Client: What surface does this minibinder cover on its target, a DUF4440 domain-containing protein from Parvularcula sp.?

The target sequence is MTRSSTTSSSSSKKRPLKSARGKKRKASRRSSEADWDNMHRFLLIVVSFFASIASARADDRAMFEELESAWNEAHLRGDVAALDALWSHDVTIIVPGMAPMTKHDALALWKSAPVMISKYQSGGLAIRRVDKFSIVTGTIERSRSFNGRSANDRWRFTKIYQRQRGDWKVIHFHASALEEQ

The 71-residue starting binder is DDDKAVASAVYVALMEGDPGDKPEGIEKAIEWLRESGEYSPEEIRELAKKVAKFLGFDDDEEVERLLRSSK

In silico complex, binder last:
């Protein structure tokens, strides 16, 4: 039960014989119940608000984790069509050892690449939604082979998505090497 | 096929060169292209410039020097 706080016990115009009876108690209790009802409504609104924020953030995380999986699978399989679909037409791709690439240059390189990717995994994903942009950061562990030689890469990356015509497209990808290989 | 040749040569430079020494990587790419026996000297020159551009080394005079020195 909620606490009775108001003094509406105040009752009926100073009639002593009547003042202590149910009028004082009823008025005080009604005011107290109204106060507690308003507090409960406020608390429910606050709890519902935070629950909605938590749900929206969970939905965002799941969506960008799915996009990350698609990104990783596309690289693992050398799936140029999947990369084309993930990248905005004006994307910039920056990876260790290479000049910044346009979409055209990056697709041309991948389409003709004789490199085999045997591992391409993200870790440590952090996702920050800012209006129609999302900043995704994390690490990538990649294993590649070419011409009988193998190498492993550990990258830290920043990937920026922009909402474009209802889809999320990568507009910028920048990876830098973590030490040693 | 120029695109495949460029892609292969870029990966040679990245796999076999020192990442901090772009000229070394380009030399490795040039050597790879020459050893294939598939390209004329003029073709190798044009391919080497494309490789250098992908690697962020847009100094055509230095690429020409590498072509002369790497034989």
């Amino acid at each position: 039960m909620t606490r009775s706080s108001t003094t509406s016990s105040s009752s009926s115009k100073k009639r002593p014989l009547k003042s202590a009876r149910g009028k004082k108690r009823k008025a005080s209790r009604r005011s107290s119940e109204a106060d507690w009802d308003n507090m409960h409504r406020f608390l429910l609104i606050v709890v519902s608000f935070f629950a909605s924020i938590a749900s929206a953030r969970a939905d965002d995380r799941a969506m960008f984790e799915e996009l990350e999986s698609a990104w990783n699978e596309a690289h693992l399989r050398g799936d140029v069509a999947a990369l084309d679909a993930l990248w905005s037409h004006d994307v910039t791709i920056i990876v260790p050892g290479m000049a910044p690439m346009t979409k055209h240059d990056a697709l041309a390189l991948w389409k003709s690449a004789p490199v085999m990717i045997s591992k391409y995994q993200s870790g440590g994903l952090a996702i920050r939604r800012v209006d129609k942009f999302s900043i995704v950061t994390g690490t990538i562990e990649r294993s590649r082979s070419f011409n009988g030689r193998s190498a492993n890469d550990r990258w830290r990356f920043t990937k920026i998505y922009q909402r474009q015509r209802g889809d999320w497209k990568v507009i910028h990808f920048h990876a830098s090497a973590l030490e040693e290989q | 096929d120029d695109d495949k040749a460029v892609a292969s040569a870029v990966y040679v430079a990245l796999m076999e060169g020192d990442p901090g020494d772009k000229p070394e990587g380009i030399e490795k790419a040039i050597e790879w292209l020459r050893e294939s026996g598939e390209y004329s000297p003029e073709e190798i020159r044009e391919l080497a410039k494309k490789v250098a551009k992908f690697l962020g080394f847009d100094d055509d005079e230095e690429v020409e020097r590498l072509l002369r020195s790497s034989k």

Consultant: It covers a patch made of a helix, neighboring loops and strands. The binder's first helix lies across the target's L109, S112 and F146, while binder F54, in the third helix, rests against target M98 and forms a backbone hydrogen bond with A99. All the complexes here are modeled, so structures and binding outcomes alike are predictions, not measurements.

Client: Binder S8, in the first helix, only grazes the target's P114 and F146, while W32, in the second, packs against F146 and N147. What's the binding outcome of S8V/W32S?

Consultant: A large predicted reduction, and the mutant has no reliable docked position from which to read contacts. Valine is less suited to a helix, and serine removes a large ring that may support the fold, but neither mutation can be singled out. The starting sequence remains the working design.

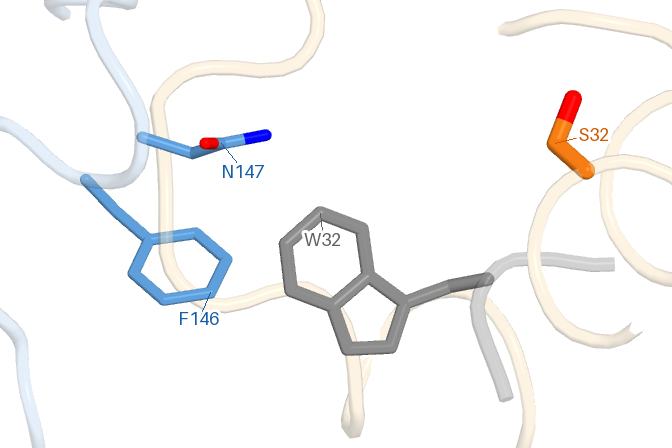
W32S laid onto the starting pose near target F146 and N147, with the old side chain gray, the new one orange and target residues blue. Here and below, any dashes link polar atoms that lie close in one sampled model; the discussion ignores those that don't recur across predictions.

Client: Binder Y11, in the first helix, lies against the target's L109, A113, P114 and V115. Rank Y11Q against the working design: which binds more strongly?

Consultant: The mutant appears stronger in the prediction. Glutamine hydrogen-bonds to the backbone of target A113 and packs against V115 and F146, although binder W32 loses contact with N147, and F54 with M101. A slimmer, polar side chain probably suits this loop's exposed backbone better than a ring does. Y11Q is carried forward.

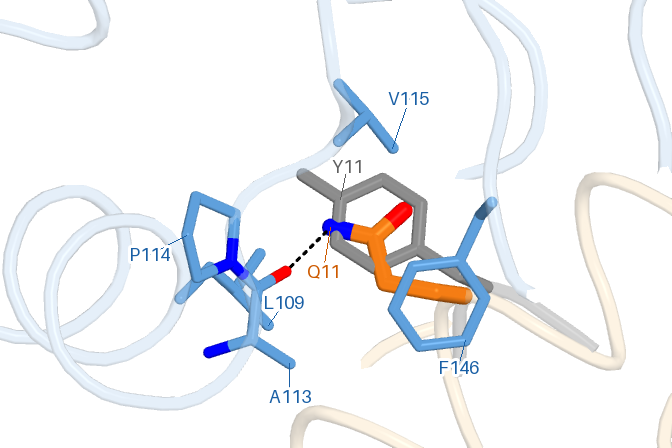
Y11Q with target L109, A113, P114, V115 and F146.

Client: D3, near the start of the binder's first helix, just brushes target S112. Choose one label for D3M: beneficial, detrimental or neutral.

Consultant: Beneficial, as modeled. Methionine packs against A108 and L109 on the target helix, and the likely gain is from covering nonpolar surface that a short, charged aspartate suits poorly. Elsewhere, binder K22 gains a hydrogen bond to the backbone of target G97, while V10 leaves L109 and Q11 loses its bond to A113, so that bond looks dispensable. The working design is now D3M/Y11Q.

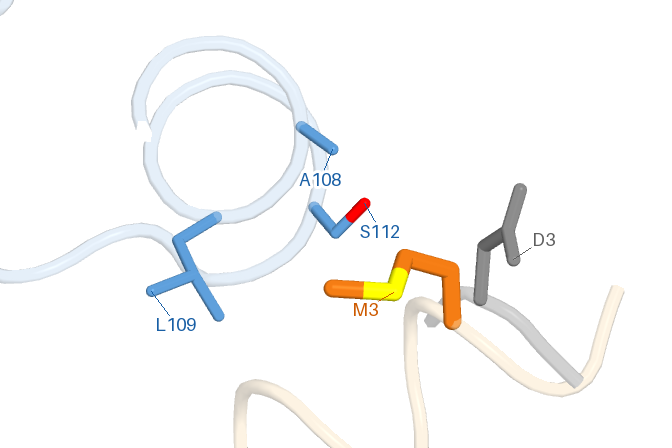
D3M with target A108, L109 and S112.

Client: Binder M15, further along that helix, sits on the target's strand residues R144, S145, F146 and R149. Describe how M15I binds compared with the working design.

Consultant: It is expected to bind about as well. Isoleucine keeps target F146 and R149 and trades R144 and S145 for S150 and A151. One aliphatic side chain seems to cover these strands much as another does. M15 stays.

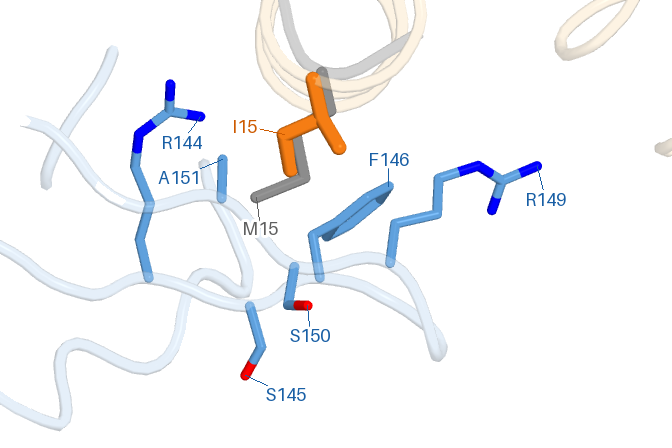
M15I with target R144, S145, F146, R149, S150 and A151.

Client: Binder M3 rests on target A108 and L109, and M15 on those same strands. Does M3V/M15Y make the binder stickier?

Consultant: No, it is predicted to be far less sticky. Valine only skims target A108 and S112, no longer reaching L109. Tyrosine keeps methionine's neighbors and adds a hydrogen bond to R144, yet that does not rescue the mutant. Lost reach at position 3, a rigid ring at 15, or both could be responsible. Both methionines are retained.

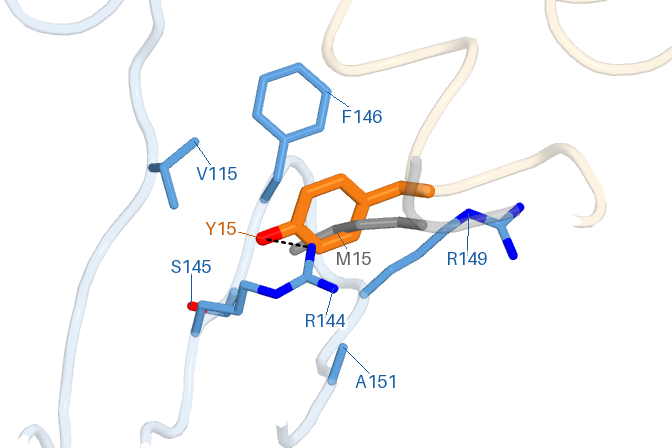
M15Y with target V115, R144, S145, F146, R149 and A151.

Client: E16, in the binder's first helix, packs against target R149 and forms a salt bridge with it. What's the binding outcome of E16Q?

Consultant: No meaningful shift in predicted binding. Glutamine still lies against the arginine but has no charge to pair with it. The bridge may be worth little because water competes for both partners. E16 is kept.

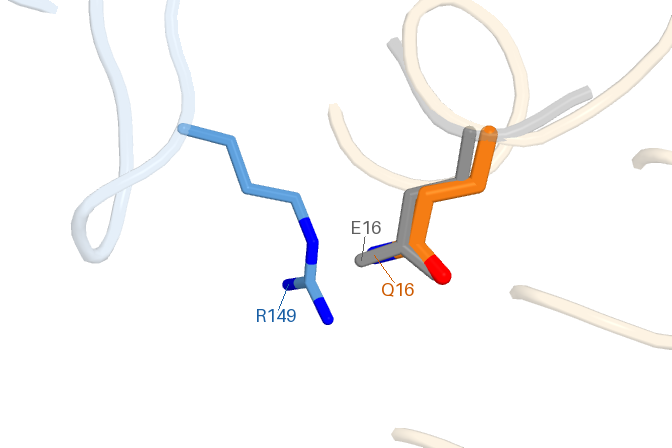
E16Q with target R149.

Client: Binder A7, also in the first helix, nestles against the target's L109, S112 and A113. Which binds more strongly, A7V or the working design?

Consultant: The working design, by the prediction. Valine touches the same target residues, but binder M3 and F54 both lose contact with L109. I infer that the helices approach closely here, so a branched side chain pushes them apart and costs packing elsewhere. Alanine stays.

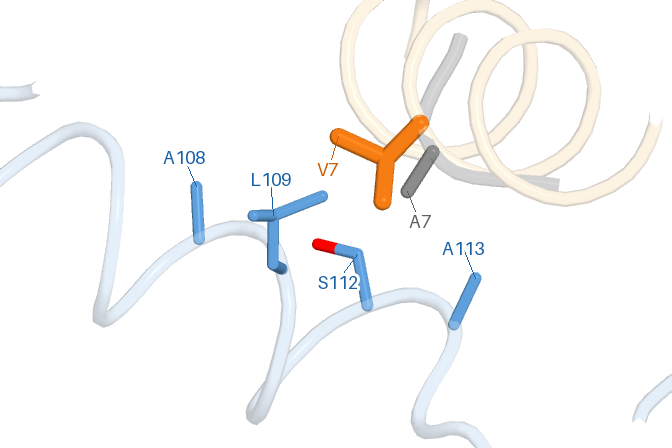
A7V with target A108, L109, S112 and A113.

Client: K22, in the binder's second helix, hydrogen-bonds to the backbone of target G97. Is K22R beneficial, detrimental or neutral?

Consultant: Neutral in the model. Arginine rests against G97 without the hydrogen bond. Meanwhile binder F54 regains target M101, and A7 loses L109. These exchanges may cancel, or the bond may simply contribute little. The working design keeps lysine.

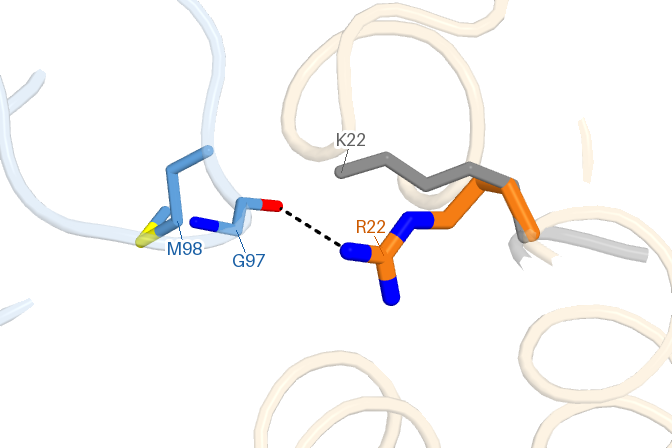
K22R with target G97 and M98.

Client: Binder K4, early in the first helix, makes only glancing contact with target S112. How does K4R bind compared with the working design?

Consultant: Its computed binding is essentially the same. Arginine brushes target S112 and P114 without settling on either, which suggests a position at the rim of the interface. It is not adopted.

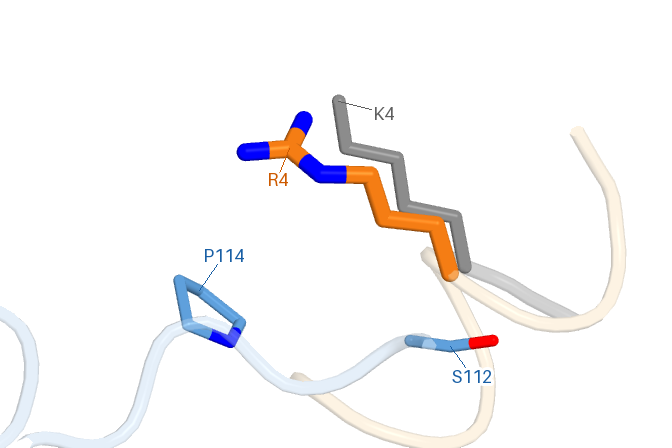
K4R with target S112 and P114.

Client: Back to binder E16, with its salt bridge to target R149. Does E16W make the binder stickier?

Consultant: No, the prediction has it about equally sticky. Tryptophan packs against target F146 and R149, and the backbone of binder M15 gains a hydrogen bond to R149, while A7 slips off L109. Together with E16Q, this suggests that position 16 has room to spare and no strong need for charge. Glutamate remains.

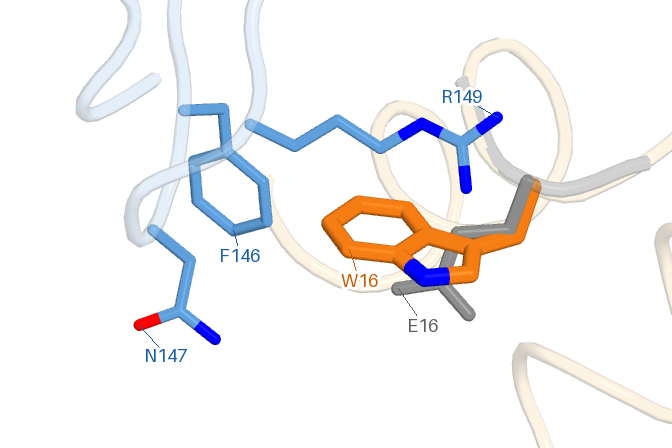
E16W with target F146, N147 and R149.

Client: What's the binding outcome of K4A, which shortens the binder lysine that grazes target S112?

Consultant: No appreciable change is predicted. Alanine also just grazes S112. With lysine, arginine and alanine all comparable, neither length nor positive charge seems to matter here. K4 stays.

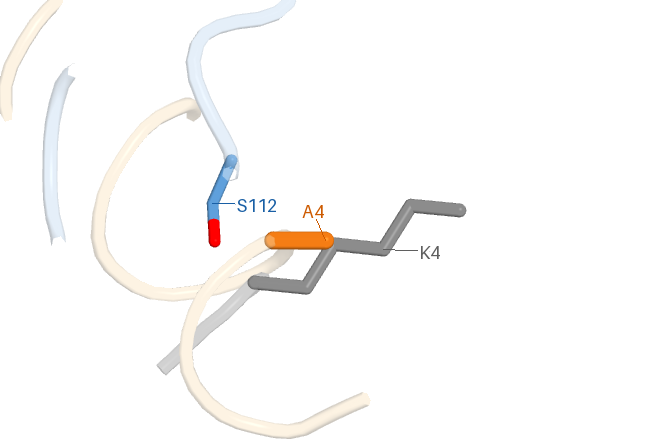
K4A with target S112.

Client: Binder L14, in the first helix, packs against the target's loop at G97 and M98. How does L14F rank against the working design?

Consultant: The working design is expected to bind more strongly. Phenylalanine touches the same loop residues, and binder K22 loses its hydrogen bond to G97. K22R loses that bond without penalty, so the contacts alone don't explain the drop. The broad, flat ring may fit the loop less well than leucine, which is retained.

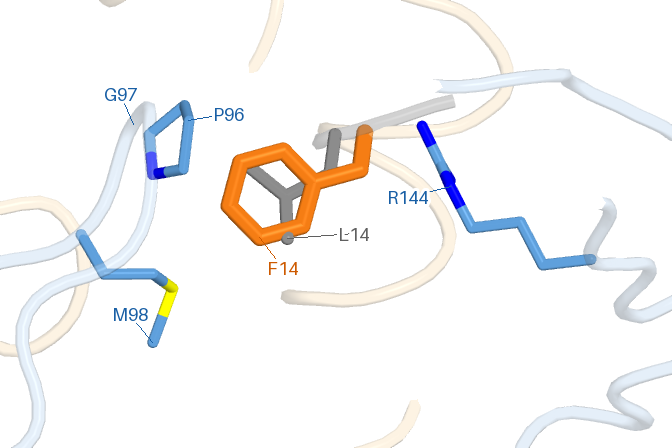
L14F with target P96, G97, M98 and R144.

Client: Binder E16 pairs with target R149, and W32 now packs against N147. Which label fits E16D/W32Q: beneficial, detrimental or neutral?

Consultant: Neutral, according to the prediction. The shorter aspartate preserves the packing and salt bridge with R149, while glutamine only skims N147. Unless the mutations offset each other, the tryptophan is dispensable in this background, which cautions against blaming the S8V/W32S result on the missing ring alone. Neither mutation is carried forward.

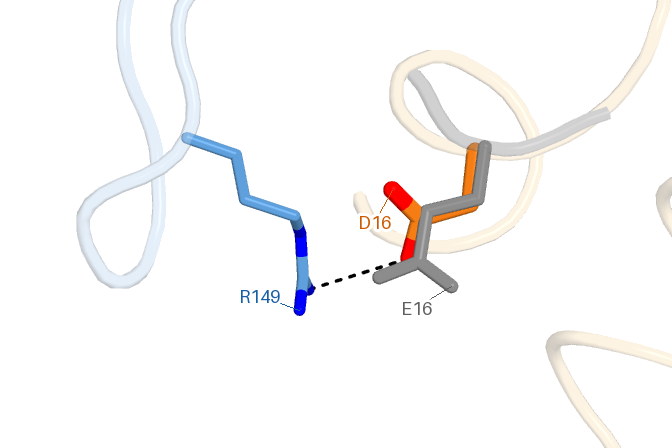
E16D with target R149.

Client: Binder S8 now lies against target F146, and K50, in the third helix, has no lasting contact with the target. Describe how S8E/K50R binds compared with the working design.

Consultant: It is predicted to bind more tightly. Glutamate packs against both P114 and F146 of the target, R50 stays clear of the interface, and binder A7 loses L109. Glutamate's longer chain may span the target's loop and strand, and it favors a helix more than serine does. Arginine could help indirectly, though, so the credit belongs to the pair. Both enter the working design.

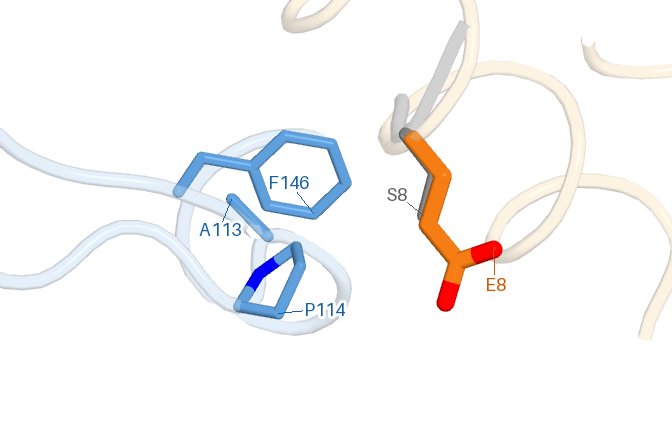
S8E with target A113, P114 and F146.

Client: E27, in the binder's second helix, and E62, in its fourth, make no consistent contact with the target. Does E27K/E62Q make the binder stickier?

Consultant: No, about equally sticky in the model. Neither new side chain engages the target, which is probably why the shift toward positive charge has so little effect. The working design is unchanged.

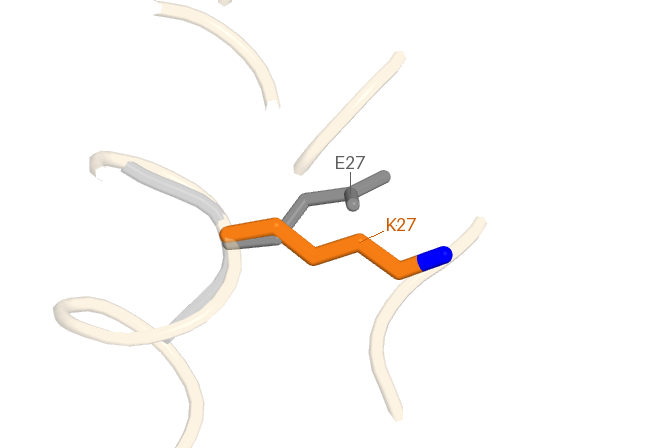
E27K, with no target residue close enough to be drawn.

Client: Which design comes out best overall?

Consultant: D3M/S8E/Y11Q/K50R, which has a confidently modeled interface and is predicted to bind far better than the start.

Its sequence is DDMKAVAEAVQVALMEGDPGDKPEGIEKAIEWLRESGEYSPEEIRELAKRVAKFLGFDDDEEVERLLRSSK

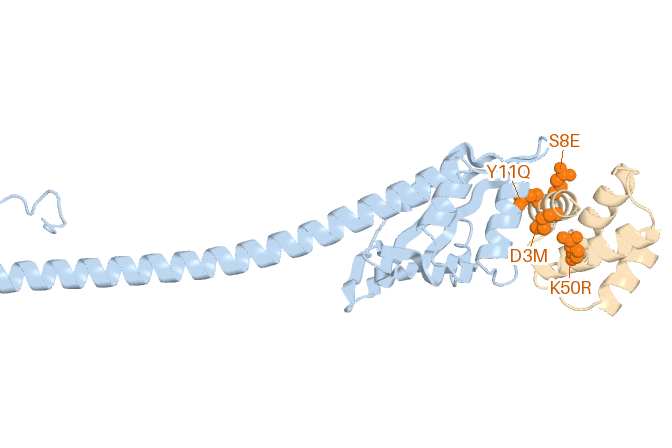
The whole final complex, with the target pale blue, the binder pale orange and side chains that differ from the start as orange spheres.

Client: What does this target want from a binder?

Consultant: The predictions favor a closely fitted first helix. That means a long nonpolar side chain at binder position 3, reaching target A108 and L109, a small alanine at 7 against S112, and leucine at 14 against G97 and M98. Target F146 is surrounded by binder E8, Q11, V12, M15 and W32. Glutamine is preferred to tyrosine at 11, methionine or isoleucine serves at 15, and glutamate at 8 is favored when accompanied by R50. Binder F54 covers target M98, D105 and L109 and bonds to the backbone of A99, although no mutant probes its importance.

The predictions argue against added bulk as in A7V or L14F, and against the pairs S8V/W32S and M3V/M15Y. The substitutions at binder positions 4, 16, 22, 27 and 62 offer little. On this surface, fit appears to count for more than an extra hydrogen bond or salt bridge.